An aspartate on a largely nonpolar helix face marked the binding site on this target, a bacterial RelE/ParE family toxin from a type II toxin-antitoxin system.

Target sequence: MTQAWQVVFYELPSGRCPVAEFITAQSKSDQALILAELDELQAFGPFPRGNKLRPLRGRLWELRFRGSRCPYRFLFFRASERKIVVVHAFCKQSRKTPQRDLELALRRMREYLSRN

Starting minibinder: MSPEIWAKRLEKVDKAKNEDELFKVMDEVVEERAKVQGSPLSEEQEKNMYSFAYTVLGEIFRSR

Folding the sequences together gives this model.
């Protein structure tokens, strides 16, 4: 039996969704690619398939794939048995996740967990 | 779903005149997931799929 995973996006207290905003800023072809990758995460969960998924720190994981313009990184964590929360997204130009992006994602994860 | 299928969905979102037309695209996303699964979606699956679709496709729709 295929088991479904819920993928949700972190929302600021204002209700804004930074990851959704990031996606809208990308080209149409990259938007389609991103949505296909996130759809796959919903279908199969946070289990490694090839080199797309990678642990970062604590409960934080990274989904990575190349777009036409940049190497995308989507930072997420597993909030409950079948729920994934995507907290941050960016274009990466180095091998290592920048400290700023890592700390932002960790802050959002902690904030999400404090109110849920 | 493949990037090609998502590209077609995004074209429909770009042409959507109102939220009713946006929701028709979301209905397609949910219905096609059930076809790939080979069984009806549970209530929880359906709710999650609509929430995912609305978050992203809704943001794209509003950003036009």
């Amino acid at each position: 039996m295929t088991q479904a995973w819920q993928v949700v996006f972190y929302e600021l207290p204002s209700g804004r969704c930074p990851v959704a905003e990031f996606i809208t800023a990308q080209s149409k072809s990259d938007q389609a690619l991103i949505l296909a990758e996130l759809d796959e995460l919903q279908a199969f969960g946070p289990f490694p398939r090839g080199n797309k998924l990678r642990p970062l720190r604590g409960r934080l994981w990274e989904l990575r794939f190349r777009g036409s313009r940049c190497p995308y990184r989507f930072l997420f964590f597993r909030a409950s048995e079948r729920k994934i929360v995507v907290v941050h997204a960016f274009c990466k130009q180095s091998r290592k996740t920048p400290q700023r992006d890592l700390e932002l994602a960790l802050r959002r994860m902690r904030e999400y967990l404090s109110r849920n | 779903m493949s990037p090609e299928i998502w590209a077609k969905r995004l074209e429909k979102v770009d042409k959507a005149k109102n939220e009713d037309e946006l929701f028709k695209v979301m209905d397609e996303v949910v219905e096609e997931r059930a076809k790939v699964q080979g069984s009806p979606l549970s209530e929880e699956q359906e709710k999650n799929m609509y929430s995912f679709a609305y978050t992203v496709l809704g943001e794209i729709f509003r950003s036009r």

All structures and binding effects described here were computed, and none was measured.

The binder's first helix lay along target residues Lys28 to Asp39, and its second reached Asp39 through Arg33. Its third ran from the target's N-terminal strand, past Phe9, to Ala20 and Thr24. Each mutant was made from the incumbent, the best design up to that point, and compared with it.

## Mutant 1: A7W+N48T

Binder Ala7 grazed target Ala32, while Asn48 packed against and hydrogen-bonded to target Gln6. For the A7W+N48T variant, predicted affinity declined sharply. No reliable pose emerged. Crowding by tryptophan or loss of the asparagine's bond could have been responsible, but the two were not separated.

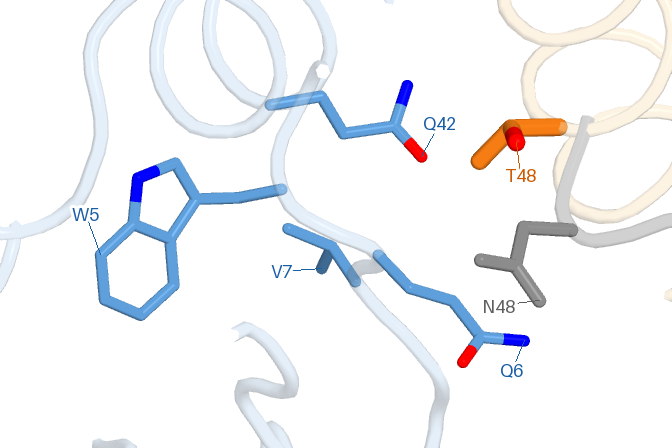
N48T beside target Gln6 and Gln42, with the old side chain gray, the new one orange and target residues blue. The close-ups each come from a single predicted structure, whose polar contacts are dashed; the description keeps to bonds found in a majority of the models.

## Mutant 2: F52Y

Binder Phe52 sat among target Val7, Phe9, Leu38 and Gln42. The modelled F52Y complex held together less tightly than the incumbent's. Tyrosine hydrogen-bonded to the backbone of target Leu35 and Asp39 but left Val7 and Phe9, and binder Val56 lost target Ile23. The new bonds apparently did not repay the lost nonpolar packing.

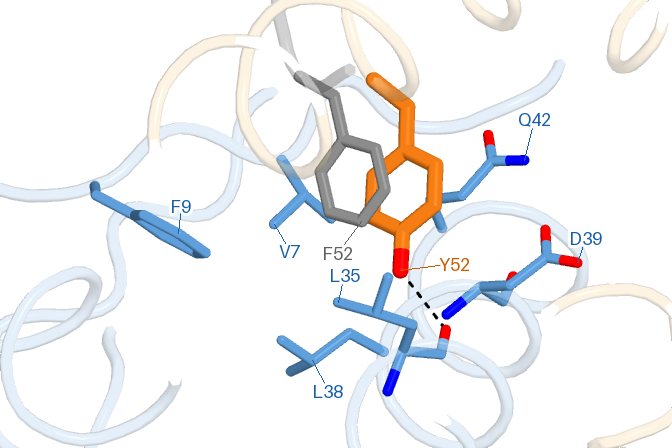
F52Y among target Val7, Phe9, Leu35, Leu38, Asp39 and Gln42.

## Mutant 3: I60M

Binder Ile60 rested on target Thr24. Predicted binding strength for I60M seemed about level with the incumbent's. Methionine also reached target Gln31, while binder Val56 lost target Ile23, so gain and loss may have cancelled. Ile60 stayed.

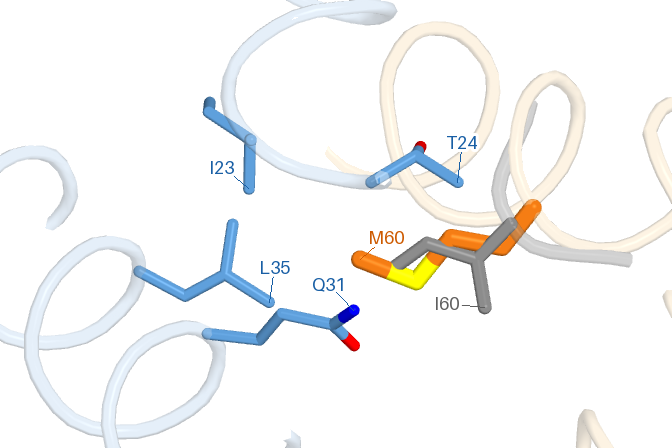
I60M near target Ile23, Thr24 and Gln31.

## Mutant 4: L10R+L57K

Binder Leu10 packed against target Gln31, Ala32 and Leu35, and Leu57 just brushed that same leucine. With L10R+L57K, the binder was expected to bind far worse. Its placement became uncertain. Charges probably suited this nonpolar patch poorly and may have disturbed the binder's own core, though neither substitution could be blamed individually.

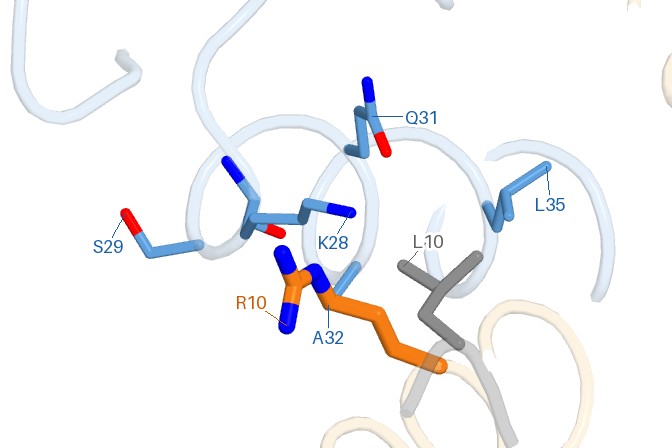
L10R, with the variant laid onto the earlier design's pose, near target Gln31, Ala32 and Leu35.

## Mutant 5: F52L

The ring of binder Phe52 spanned target Val7, Phe9, Leu38 and Gln42. The prediction marked F52L as probably a better binder, and it became the incumbent. Leucine touched only Val7 and Phe9, so extra contact was not the explanation. A smaller nonpolar side chain may have fitted with less strain.

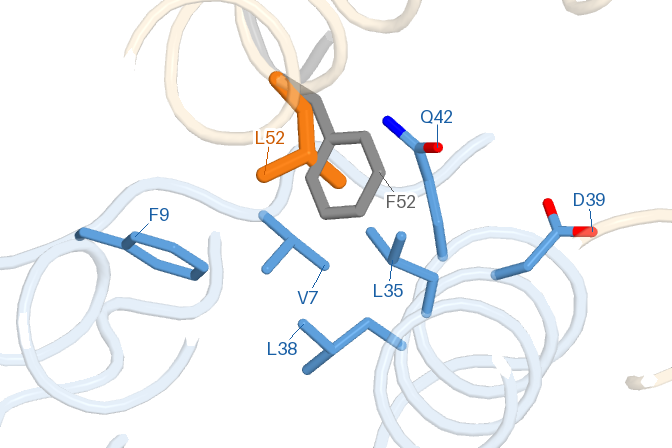
F52L among target Val7, Phe9, Leu38 and Gln42.

## Mutant 6: K35R+E59H

Binder Lys35 had no lasting contact with the target, and Glu59 lay on target Ala20 and Thr24, near the like-charged Glu21. For K35R+E59H, computed affinity improved, and both substitutions were carried forward. Arg35 also stayed clear of the target, while His59 added packing on Glu21 and a hydrogen bond to Thr24. Binder Arg33 lost its bond to the target Asp39 backbone. Relief of charge repulsion was a plausible cause of the gain, although a contribution from Arg35 could not be excluded.

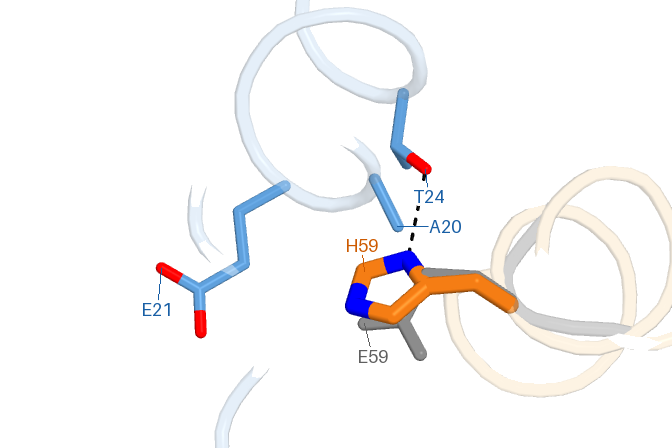
E59H beside target Ala20, Glu21 and Thr24.

## Mutant 7: H59F

Binder His59 covered target Ala20, Glu21 and Thr24, hydrogen-bonding to the threonine. The H59F complex was predicted to be much looser than the incumbent's. Phenylalanine touched the same residues without the bond, and binder Ile60 lost Thr24. This partly polar patch seemed to need more than a ring.

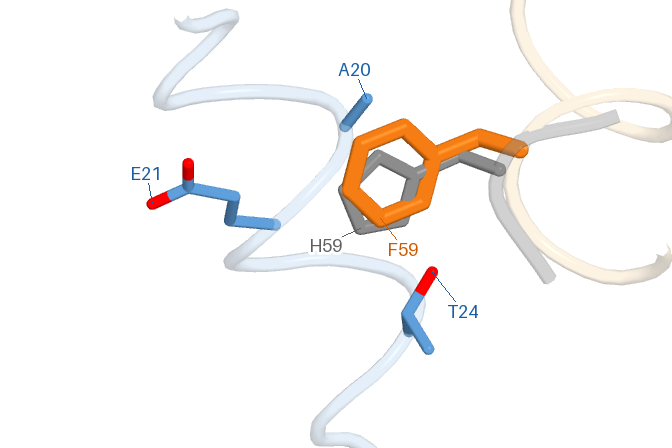
H59F against target Ala20, Glu21 and Thr24.

## Mutant 8: L52H

Binder Leu52 leaned on target Val7 and Phe9. Modelled binding strength for L52H appeared far below the incumbent's. Histidine contacted Leu38 and Gln42 instead, and binder Val56 lost target Phe9 and Ile23. Binder Arg33 and Asn48 gained hydrogen bonds, but, as with tyrosine, polar gains apparently could not replace packing around Phe9.

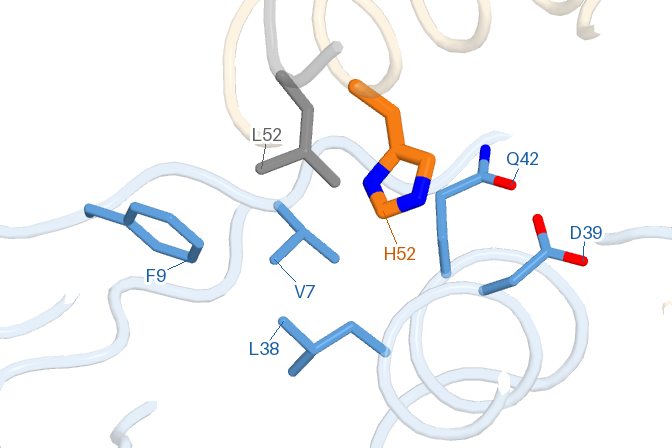
L52H among target Val7, Phe9, Leu38 and Gln42.

## Mutant 9: P3K+H59E

Binder Pro3 lay on target Leu33 and Ala36, and His59 was bonded to target Thr24. Once P3K+H59E was made, the binder was expected to bind much worse. Lysine traded Ala36 for Ala32 and hydrogen-bonded to target Ser29. Glutamate lost the Thr24 bond and put negative charge back beside Glu21. That repulsion was a likely cost, but the loss of proline could also have mattered.

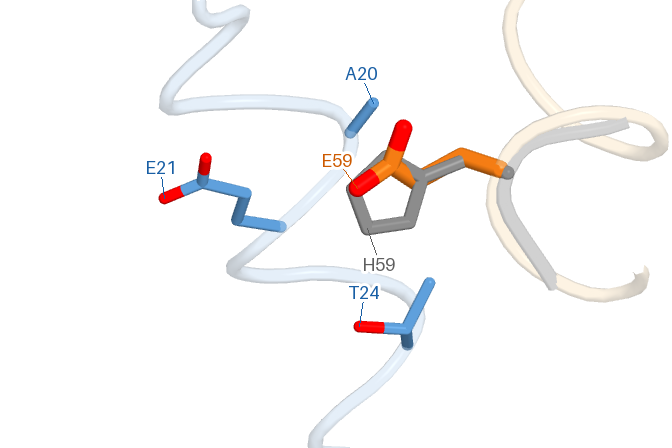
H59E beside target Ala20, Glu21 and Thr24.

## Mutant 10: L57I

Binder Leu57 made only glancing contact with target Leu35. L57I was predicted to be roughly a neutral change and was not kept. Isoleucine was just as peripheral, which probably explained the tolerance. Added contacts elsewhere, including binder Leu52 with target Leu38, brought no clear benefit.

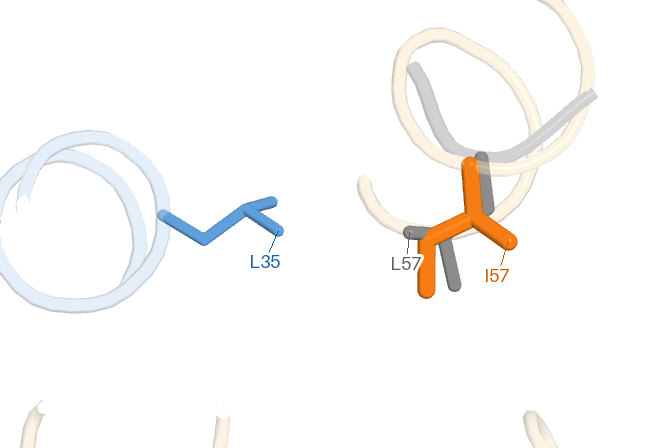
L57I near target Leu35.

## Mutant 11: L52P

Binder Leu52 met target Val7 and Phe9 from within the third helix. For L52P, predicted affinity fell steeply. Proline kept only Val7, although binder Trp6 and Asn48 gained hydrogen bonds. Short and lacking a backbone NH, it probably both underfilled the site and strained the helix.

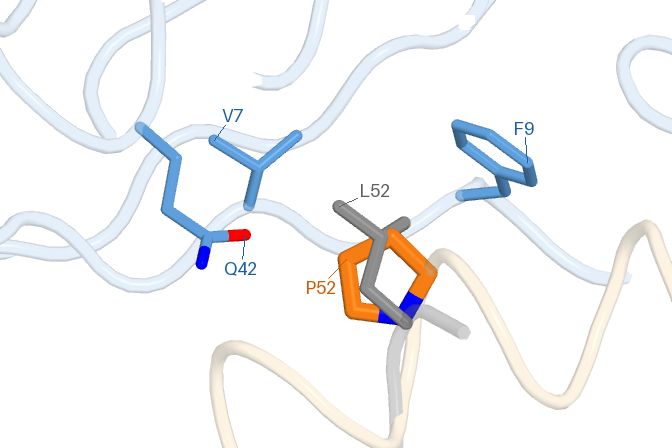
L52P near target Val7, Phe9 and Gln42.

## Mutant 12: P3M

Binder Pro3, at the start of the first helix, touched target Leu33 and Ala36. The P3M complex was computed to be less tight than the incumbent's. Methionine reached Ser29, Ala32 and Leu33 but, like lysine, gave up Ala36. Binder Arg33 regained its bond to the target Asp39 backbone. Compact, rigid proline may have been better at starting the helix and seating it on Ala36.

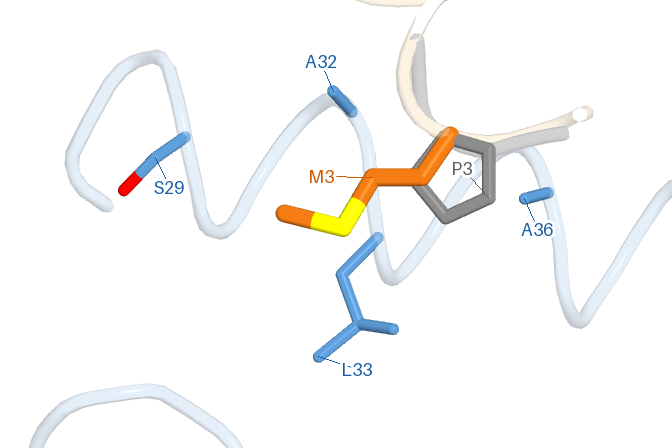
P3M near target Ser29, Ala32, Leu33 and Ala36.

## Mutant 13: N48L+H59I

Binder Asn48 and His59 hydrogen-bonded to target Gln6 and Thr24, respectively. Binding of N48L+H59I looked far weaker than the incumbent's in the prediction. Leucine still packed on Gln6, isoleucine touched only Ala20, and binder Val56 lost target Ile23. Losing both bonds probably hurt, though each substitution's share was unknown.

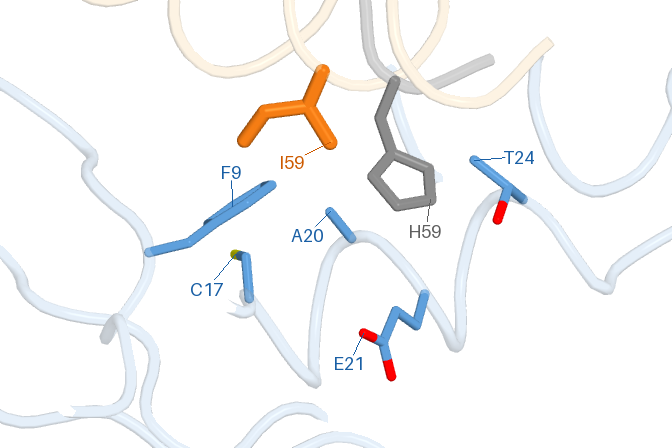
H59I near target Ala20, Glu21 and Thr24.

## Mutant 14: L52I

Target Val7 and Phe9 were the partners of binder Leu52. With L52I, the binder was expected to bind far worse. Isoleucine touched Val7 and Gln42 but missed Phe9. Since the two side chains are isomers, shape was the likely issue: branching next to the backbone changes reach and suits a helix less well.

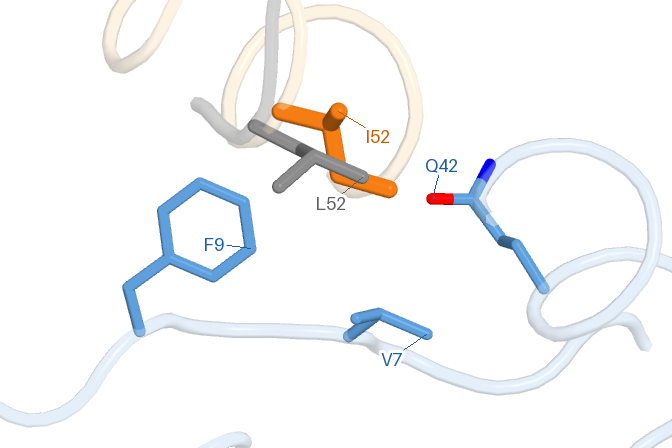
L52I near target Val7, Phe9 and Gln42.

## Mutant 15: L10E

Binder Leu10 covered target Gln31, Ala32 and Leu35. The model rated L10E as probably a much worse binder. Glutamate found no stable partner, and binder His59 lost its bond to target Thr24. This single substitution supported the idea that the patch disfavored charge, as burying a carboxylate means stripping away its water.

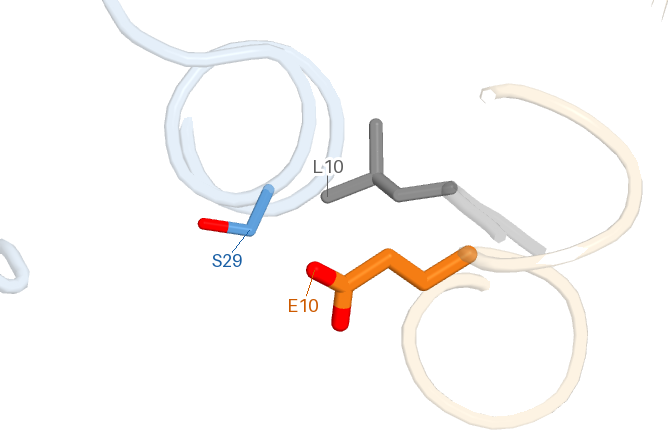
L10E, with the old binder laid onto the new pose, near target Ser29.

## Mutant 16: W6F

Binder Trp6 packed across target Ala32, Leu35, Ala36 and Asp39. For W6F, predicted affinity rose, and the mutant became the incumbent. Phenylalanine kept the same partners. Elsewhere, binder Leu52 gained target Leu38, and Asn48 gained a backbone hydrogen bond with target Gln42. The smaller ring may have let the helices settle more comfortably, but those contacts also appeared with the neutral L57I, so they did not explain the gain alone.

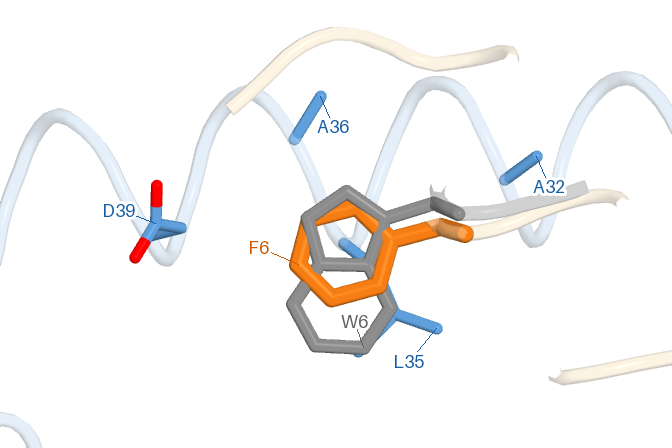
W6F against target Ala32, Leu35, Ala36 and Asp39.

## Mutant 17: L52M

Binder Leu52 now touched target Phe9, Leu38 and Gln42. The modelled L52M complex was less tight than the incumbent's. Methionine exchanged Phe9 for Val7, and binder Asn48 lost a hydrogen bond to the target Trp5 backbone. Nonpolar character again seemed insufficient without contact with Phe9.

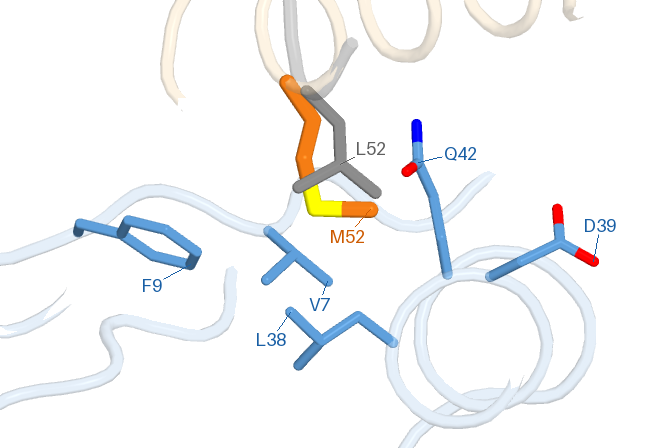
L52M among target Val7, Phe9, Leu38 and Gln42.

## What the target wanted

The best design was mutant 16, carrying W6F+K35R+F52L+E59H. It was predicted to bind far better than the start, with a confidently modelled interface.

Final sequence: MSPEIFAKRLEKVDKAKNEDELFKVMDEVVEERARVQGSPLSEEQEKNMYSLAYTVLGHIFRSR

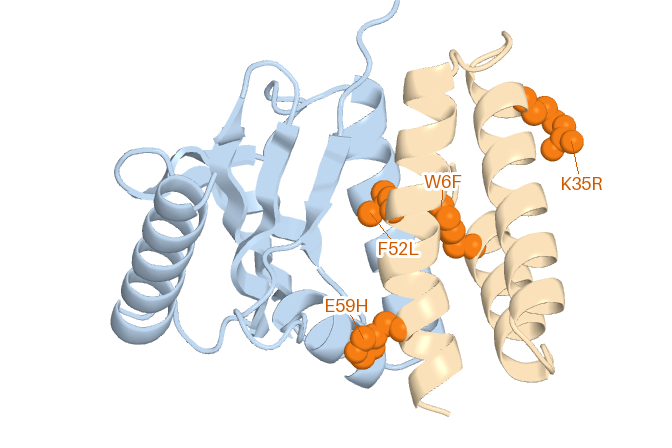
The final complex, with the target pale blue, the binder pale orange and side chains that differ from the start as orange spheres.

The predictions favored nonpolar side chains of the right shape at the center. Binder Phe6 and Leu10 covered the target helix around Ala32 and Leu35, with Pro3 on Leu33 and Ala36. Leu52, Thr55 and Val56 gathered around target Phe9. Position 52 was demanding: leucine beat phenylalanine, and every replacement that lost Phe9 fared worse.

At the rim, the predictions favored His59, which bonded to target Thr24 without repelling Glu21. Binder Asn48 hydrogen-bonded to the target's N-terminal segment, though it was never changed alone. Salt bridges from binder Asp14 to target Lys28 and from binder Arg33 to target Asp39 were present at the start and the end but went untested. Positions 57 and 60 each tolerated a similar nonpolar residue.

The predictions argued against charge at binder position 10, long side chains in place of Pro3, polar rings, proline, isoleucine or methionine at 52, and a purely nonpolar or, less certainly, acidic residue at 59.